Biochemist: What surface does the nanobody cover on our target, the DUF669 domain-containing protein from Phascolarctobacterium faecium?

Structural biologist: An acidic stretch, mostly loop with some helix and strand, where aspartates and a glutamate lie among leucines and isoleucines. All the structures and binding outcomes here are computed, not measured.

Biochemist: The target sequence is: MAIKLVETGFSIIPEGIYIFKIVEVEYKKDFGKMIITLATKKGMKQIERYNLVKSNGEANEGAMKAFSFFAKTALNDFSLDEIDENDLIGCFVKGVIEHDRRESTKDPDKMVTFTKLTNLEPAIGFEESESSKGDPLDDLDNL

The starting nanobody is: DVQLQASGGGSVQAGGSLRLSCVASQNISSMSMMGWYRQVPGSQRERVALIGRPGINYAGSVEGRFTISRDNAKNSIYLQMNNLKPEDSAVYYCRANTRRIYWGQGTQVTVSS

Numbering runs sequentially along each chain, without an antibody scheme. Each round modifies the parent, meaning the best design so far. Is there any binding benefit from changing the binder's asparagine 97 to lysine?

Structural biologist: None. It's a predicted liability. Asn97, in CDR3, only grazes the target's Leu80, Glu82, Ile83 and Asp87, and with lysine the model cannot place the binder reliably. A positive charge looks attractive near those acids, but the site is partly hydrophobic and may not accommodate a long, charged chain. The parent stays.

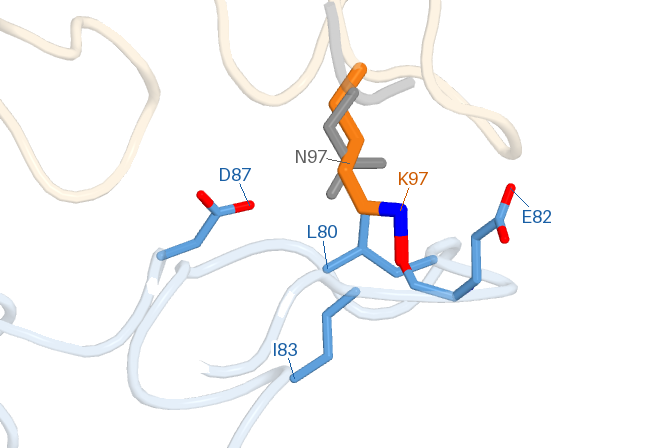
Asparagine 97 to lysine near Leu80, Glu82, Ile83 and Asp87, with the old side chain gray, the new one orange and target residues blue. These views use one predicted model apiece and draw its polar contacts as dashes; the discussion ignores those that don't recur across predictions.

Biochemist: Is isoleucine 101 to arginine an upgrade or a downgrade?

Structural biologist: A predicted downgrade, so we drop it. Ile101, also in CDR3, rests against the target's Glu82, Ile83 and Asp84, and its backbone hydrogen-bonds to Glu82. The variant's pose is uncertain. I infer that a branched hydrocarbon suits this spot better than a flexible cation.

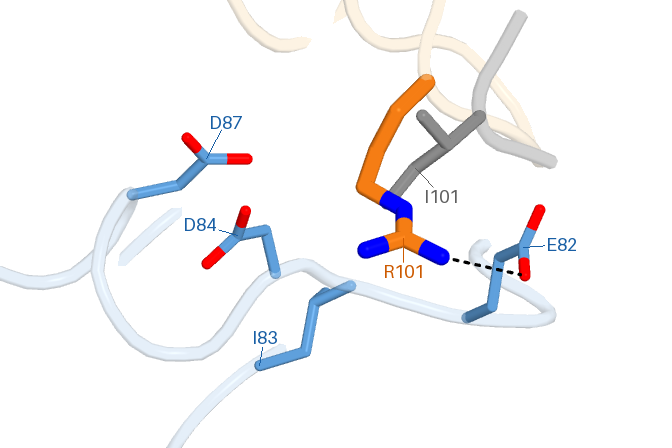
Isoleucine 101 to arginine near the target's Glu82, Ile83, Asp84 and Asp87.

Biochemist: Suppose I say that arginine 100 to aspartate, together with isoleucine 101 to threonine, would impair recognition. True?

Structural biologist: True, recognition is expected to suffer, and neither is kept. The binder's Arg100 forms a salt bridge with the target's Glu82, which aspartate would tend to repel, while threonine offers less nonpolar surface than Ile101. With no dependable pose and both changed at once, I can't divide the blame.

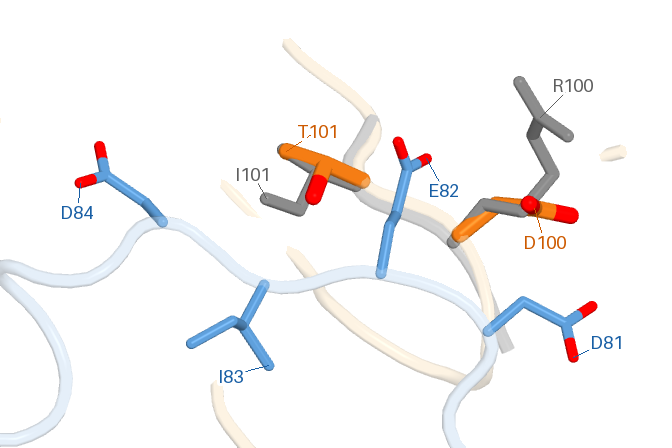
Arginine 100 to aspartate and isoleucine 101 to threonine, laid onto the parent's pose beside the target's Asp81, Glu82, Ile83 and Asp84.

Biochemist: Is serine 32 to threonine neutral as far as binding goes?

Structural biologist: Yes, about neutral in the prediction. Ser32, in CDR1, lies against the target's Asp77. Threonine keeps that contact, adds a hydrogen bond to it and reaches Leu80, but the binder's Arg53 loses its salt bridge to Asp77. Gain and loss may cancel, and the parent keeps serine.

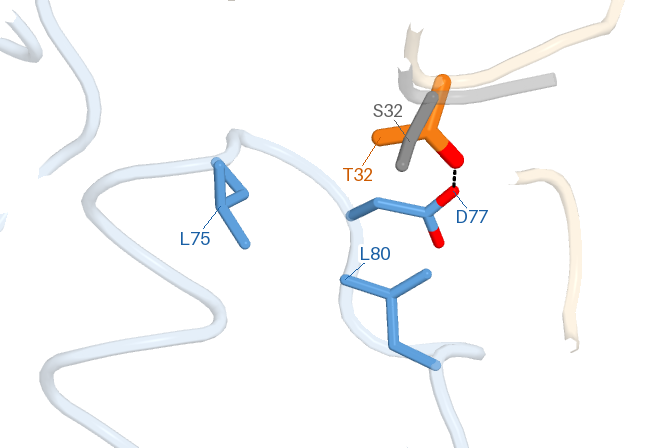
Serine 32 to threonine near the target's Leu75, Asp77 and Leu80.

Biochemist: Is proline 54 to glycine, with asparagine 57 to phenylalanine, an upgrade?

Structural biologist: No, a computed downgrade, and both are discarded. In CDR2, Pro54 sits against the target's Leu75 and Cys91, and Asn57 hydrogen-bonds to the backbone of Ile89. Glycine removes the ring, and phenylalanine's side chain cannot make that bond. Either could explain why the variant has no clear placement.

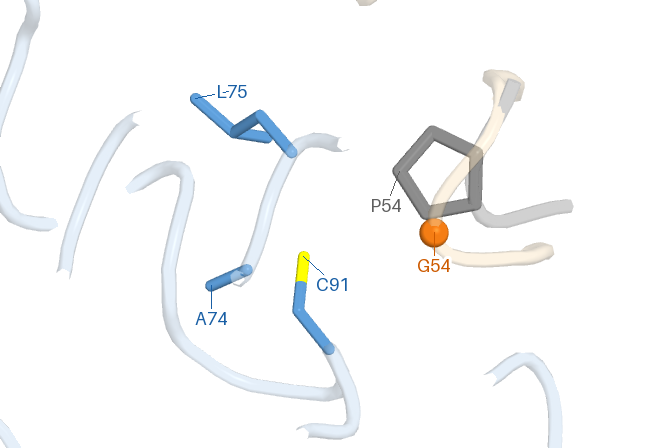
Proline 54 to glycine, one of the paired substitutions, near the target's Ala74, Leu75 and Cys91.

Biochemist: Does binding gain anything from asparagine 57 to aspartate alone?

Structural biologist: No, it's predicted to hurt, so asparagine stays. The pose becomes doubtful, although the side chains are nearly the same shape. Aspartate lacks the amide's hydrogen-bond donor, which may be what the target's Ile89 backbone needs, and it brings negative charge to an acidic surface.

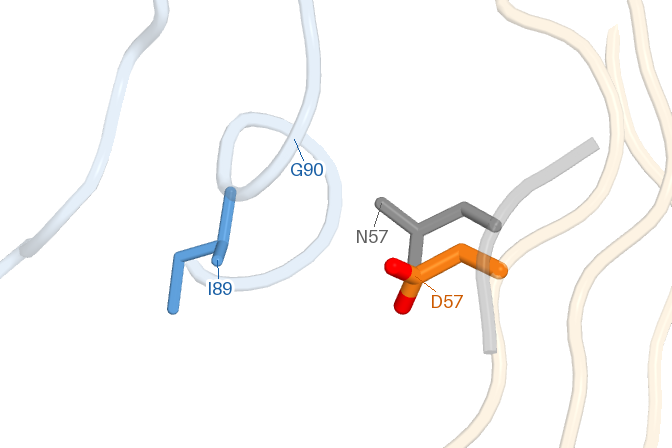
Asparagine 57 to aspartate near the target's Ile89 and Gly90.

Biochemist: For binding, is leucine 50 to tyrosine a step up or down?

Structural biologist: A predicted step up, and it becomes the parent. Leu50, in CDR2, simply leans on the target's helical Asp87. Tyrosine preserves that contact and adds a hydrogen bond to the Asp87 backbone. Elsewhere, the binder's Ser32 gains a hydrogen bond to Asp77, and its Met33 meets Leu75 and Asp87. Arg100 loses its bridge to Glu82 and Ile101 its contact with Asp84, but the gains apparently outweigh that.

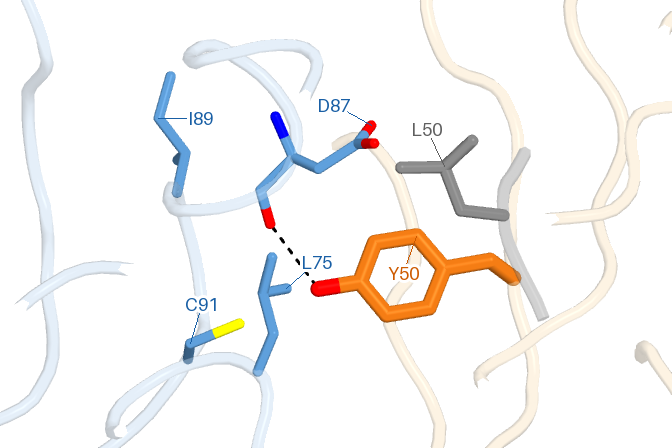
Leucine 50 to tyrosine near the target's Leu75, Asp87, Ile89 and Cys91.

Biochemist: On that parent, asparagine 97 to arginine would impair recognition. True or false?

Structural biologist: True, according to the model, so it's set aside. Asn97 now just brushes the target's Asp87, and arginine leaves the binding mode unresolved. As with lysine, a long cation seems a poor fit despite the nearby acids.

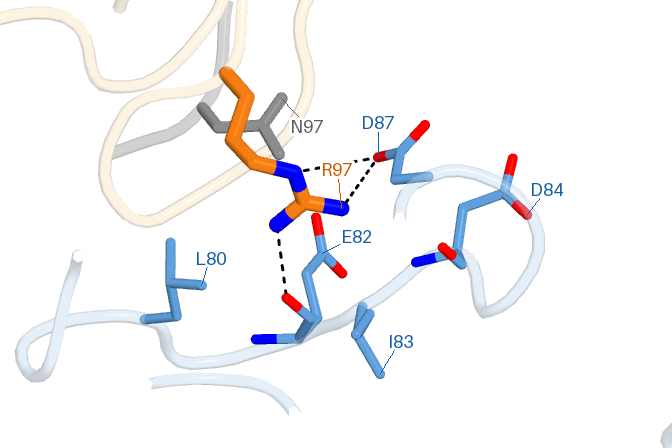
Asparagine 97 to arginine near the target's Leu80, Glu82, Ile83, Asp84 and Asp87.

Biochemist: Is isoleucine 101 to aspartate a neutral change?

Structural biologist: No, it's predicted to be severely detrimental, and isoleucine stays. Ile101 lies against the target's Glu82 and Ile83, while the variant has no trustworthy pose. Aspartate would remove nonpolar contact and put one acid beside another. Both charges have now fared poorly here, which suggests that hydrophobic contact is what matters.

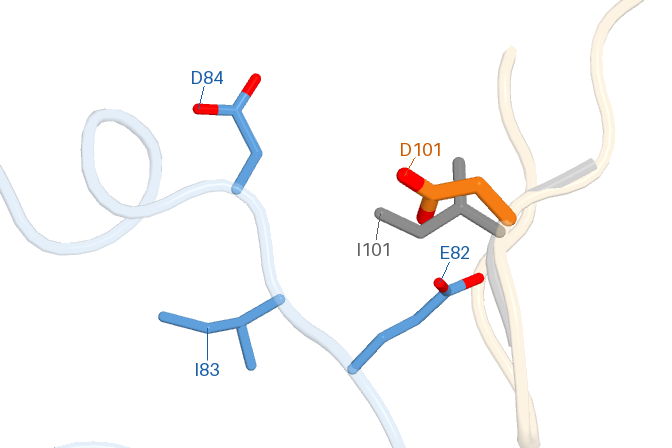
Isoleucine 101 to aspartate, laid onto the parent's pose beside the target's Glu82, Ile83 and Asp84.

Biochemist: Is asparagine 97 to histidine, plus arginine 99 to tyrosine, an upgrade?

Structural biologist: Yes, a predicted upgrade, and both enter the parent. Where asparagine hardly made contact, His97 nestles against the target's Leu80 and Ile83 and hydrogen-bonds to the Glu82 backbone. Further along CDR3, Tyr99 keeps a backbone hydrogen bond to Asp81, but gives up arginine's salt bridge and side-chain contact there, along with its backbone bond to Glu82. The binder's Arg100 picks up a bridge to Asp81, and Met33 leaves Asp87. This round alone can't assign the credit.

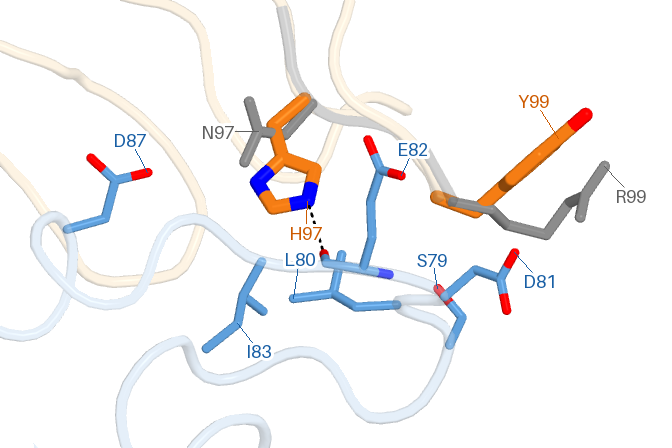
Asparagine 97 to histidine and arginine 99 to tyrosine near the target's Leu80, Asp81, Glu82 and Ile83.

Biochemist: Any benefit from proline 54 to glycine by itself?

Structural biologist: None. It's a major predicted liability, so proline remains. Pro54 covers the target's Leu75, and without it the model finds no convincing arrangement. Glycine probably costs both that nonpolar contact and the rigidity of the loop carrying the binder's Arg53.

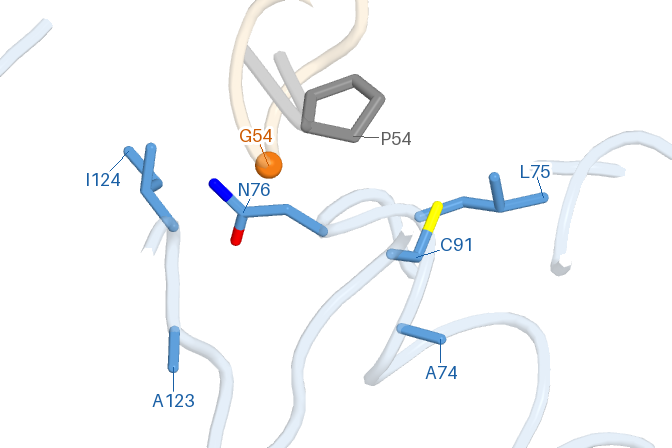
Proline 54 to glycine, laid onto the parent's pose near the target's Ala74, Leu75, Asn76 and Cys91.

Biochemist: Would serine 32 to tyrosine be an upgrade or a downgrade?

Structural biologist: A large downgrade in the prediction, and it isn't kept. Ser32 touches and hydrogen-bonds to the target's Asp77, whereas the tyrosine variant can't be positioned with confidence. Threonine was tolerated earlier, so I suspect there is room for a small hydroxyl-bearing side chain but not an aromatic ring.

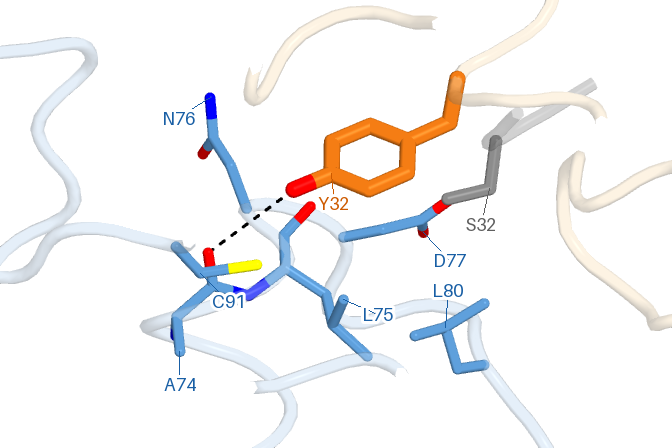
Serine 32 to tyrosine near the target's Leu75, Asn76, Asp77 and Leu80.

Biochemist: Tyrosine 50 to glutamate would impair recognition. Is that true?

Structural biologist: True, and the predicted damage is heavy, so tyrosine stays. Tyr50 lies on the target's Asp87 and bonds to its backbone. Glutamate yields no reliable pose, plausibly because it replaces a ring and a hydrogen-bond donor with a charge that Asp87 repels.

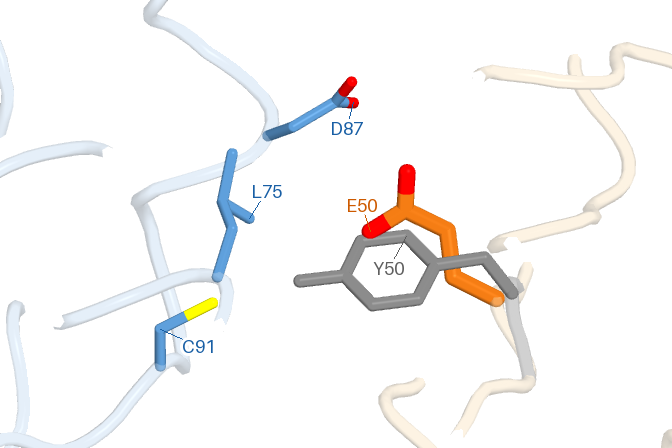
Tyrosine 50 to glutamate, laid onto the parent's pose beside the target's Leu75, Asp87 and Cys91.

Biochemist: Is returning tyrosine 99 to arginine neutral for binding?

Structural biologist: No, it's computed to be beneficial, and this is the new parent. Tyrosine offered only a backbone hydrogen bond to the target's Asp81. Arginine keeps it, restores the backbone bond to Glu82, and lies against Asp81 in a salt bridge. The reversal also isolates His97: with arginine at 99 in both, the histidine design beats the asparagine one. Its compact, polar ring seems to suit that partly hydrophobic site.

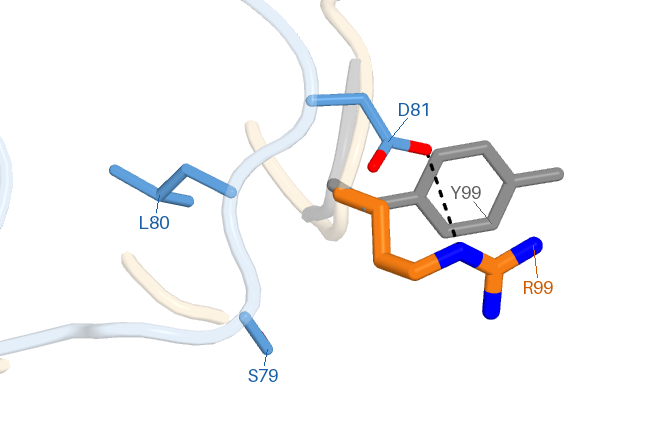
Tyrosine 99 to arginine near the target's Ser79, Leu80 and Asp81.

Biochemist: Is arginine 53 to tyrosine, combined with arginine 95 to tyrosine, an upgrade?

Structural biologist: No, a steep predicted downgrade, and both arginines stay. Arg53, in CDR2, lies along the target's Asn76 and Asp77, hydrogen-bonding with the first and forming a salt bridge with the second. Arg95, in CDR3, bridges to Asp87. Tyrosine can supply neither charge pair, and the pose is uncertain, so their separate costs are unclear.

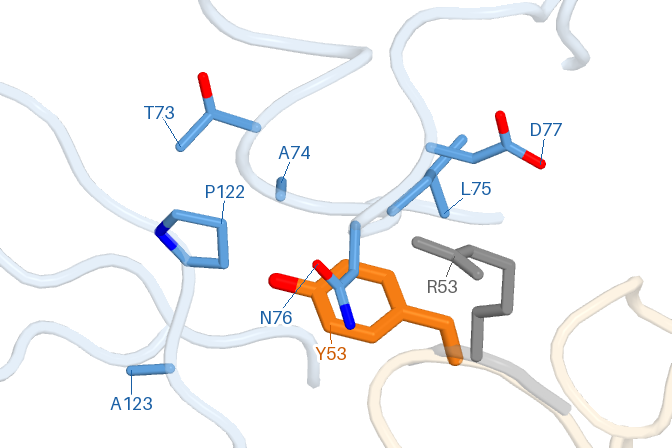
Arginine 53 to tyrosine, one of the paired substitutions, laid onto the parent's pose near the target's Leu75, Asn76 and Asp77.

Biochemist: Is there any benefit from arginine 53 to tyrosine alone?

Structural biologist: None. It's a serious liability in the model, and the parent stands. The binder shifts, and Tyr53 contacts the target's Leu75, Asn76 and Ile124 and bonds to the Ala123 backbone, abandoning Asp77. The binder's Arg47 finds Asp87 and Ile89, and Pro54 reaches Ile124, but Met33 loses Leu75 and Tyr50 loses Asp87. The new contacts apparently can't replace the arrangement that arginine supports.

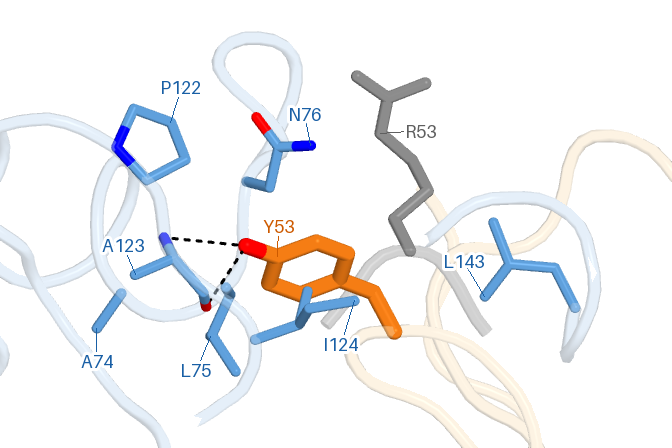
Arginine 53 to tyrosine near the target's Leu75, Asn76, Ala123 and Ile124.

Biochemist: And methionine 33 to asparagine, upgrade or downgrade?

Structural biologist: A large predicted downgrade, so methionine stays. Met33, in CDR1, presses against the target's Leu75, which the shorter, polar asparagine scarcely reaches. The binder shifts: its Arg47 gains a bond to the Ile89 backbone, but Tyr50 comes off Asp87 and Arg53 loses its backbone bond to Asn76. That hydrophobic contact may help hold the neighboring ones in place.

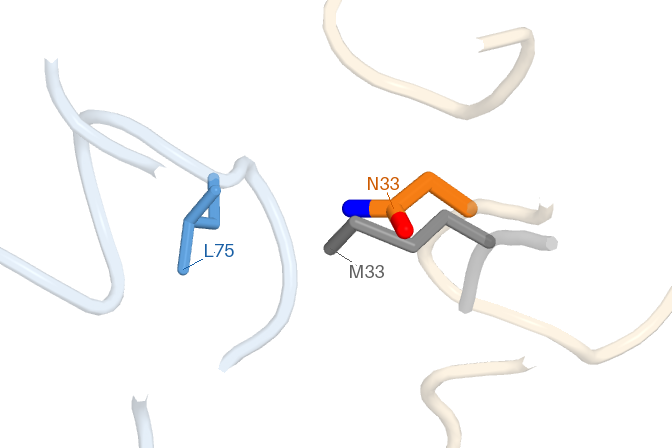
Methionine 33 to asparagine beside the target's Leu75.

Biochemist: Which design comes out best overall?

Structural biologist: The one carrying leucine 50 to tyrosine and asparagine 97 to histidine, with Arg99 restored. It is predicted to bind far better than the start, and its modelled interface is confident.

Its sequence is: DVQLQASGGGSVQAGGSLRLSCVASQNISSMSMMGWYRQVPGSQRERVAYIGRPGINYAGSVEGRFTISRDNAKNSIYLQMNNLKPEDSAVYYCRAHTRRIYWGQGTQVTVSS

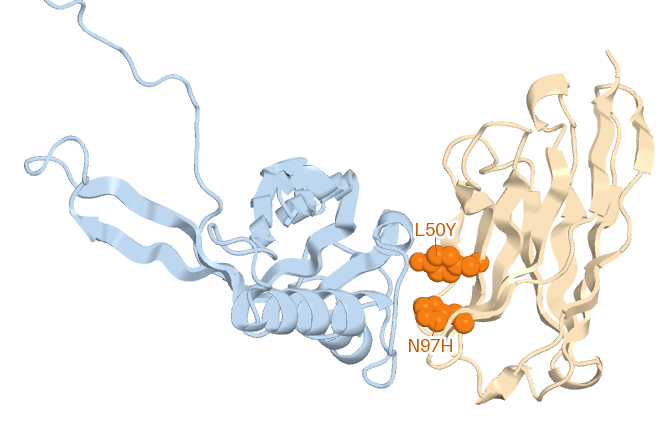
The final complex, with the target pale blue, the binder pale orange and the side chains that differ from the start as orange spheres.

Biochemist: So what does this target want from a binder?

Structural biologist: The predictions favor positive charge in particular places: the binder's Arg53 against the target's Asp77, and Arg99 against Asp81. Arg95 and the framework's Tyr37 engage Asp87, and Arg100 touches Glu82, though none of those was varied alone. Hydrophobic binder side chains are favored at Met33 and Pro54, over Leu75, and at Ile101, beside Ile83. Rings that can also hydrogen-bond to the target's backbone suit positions 50 and 97, as tyrosine and histidine respectively. Position 32 prefers a small hydroxyl, and 57 a neutral amide.

The predictions argue against acids at binder positions 50, 57 and 101, long cations at 97 and 101, tyrosine at 32, 53 and 99, glycine at 54 and asparagine at 33. Acidic as this surface is, they favor a binder that covers its leucines and isoleucines and bonds to its backbone, with arginines where they can pair with an acid.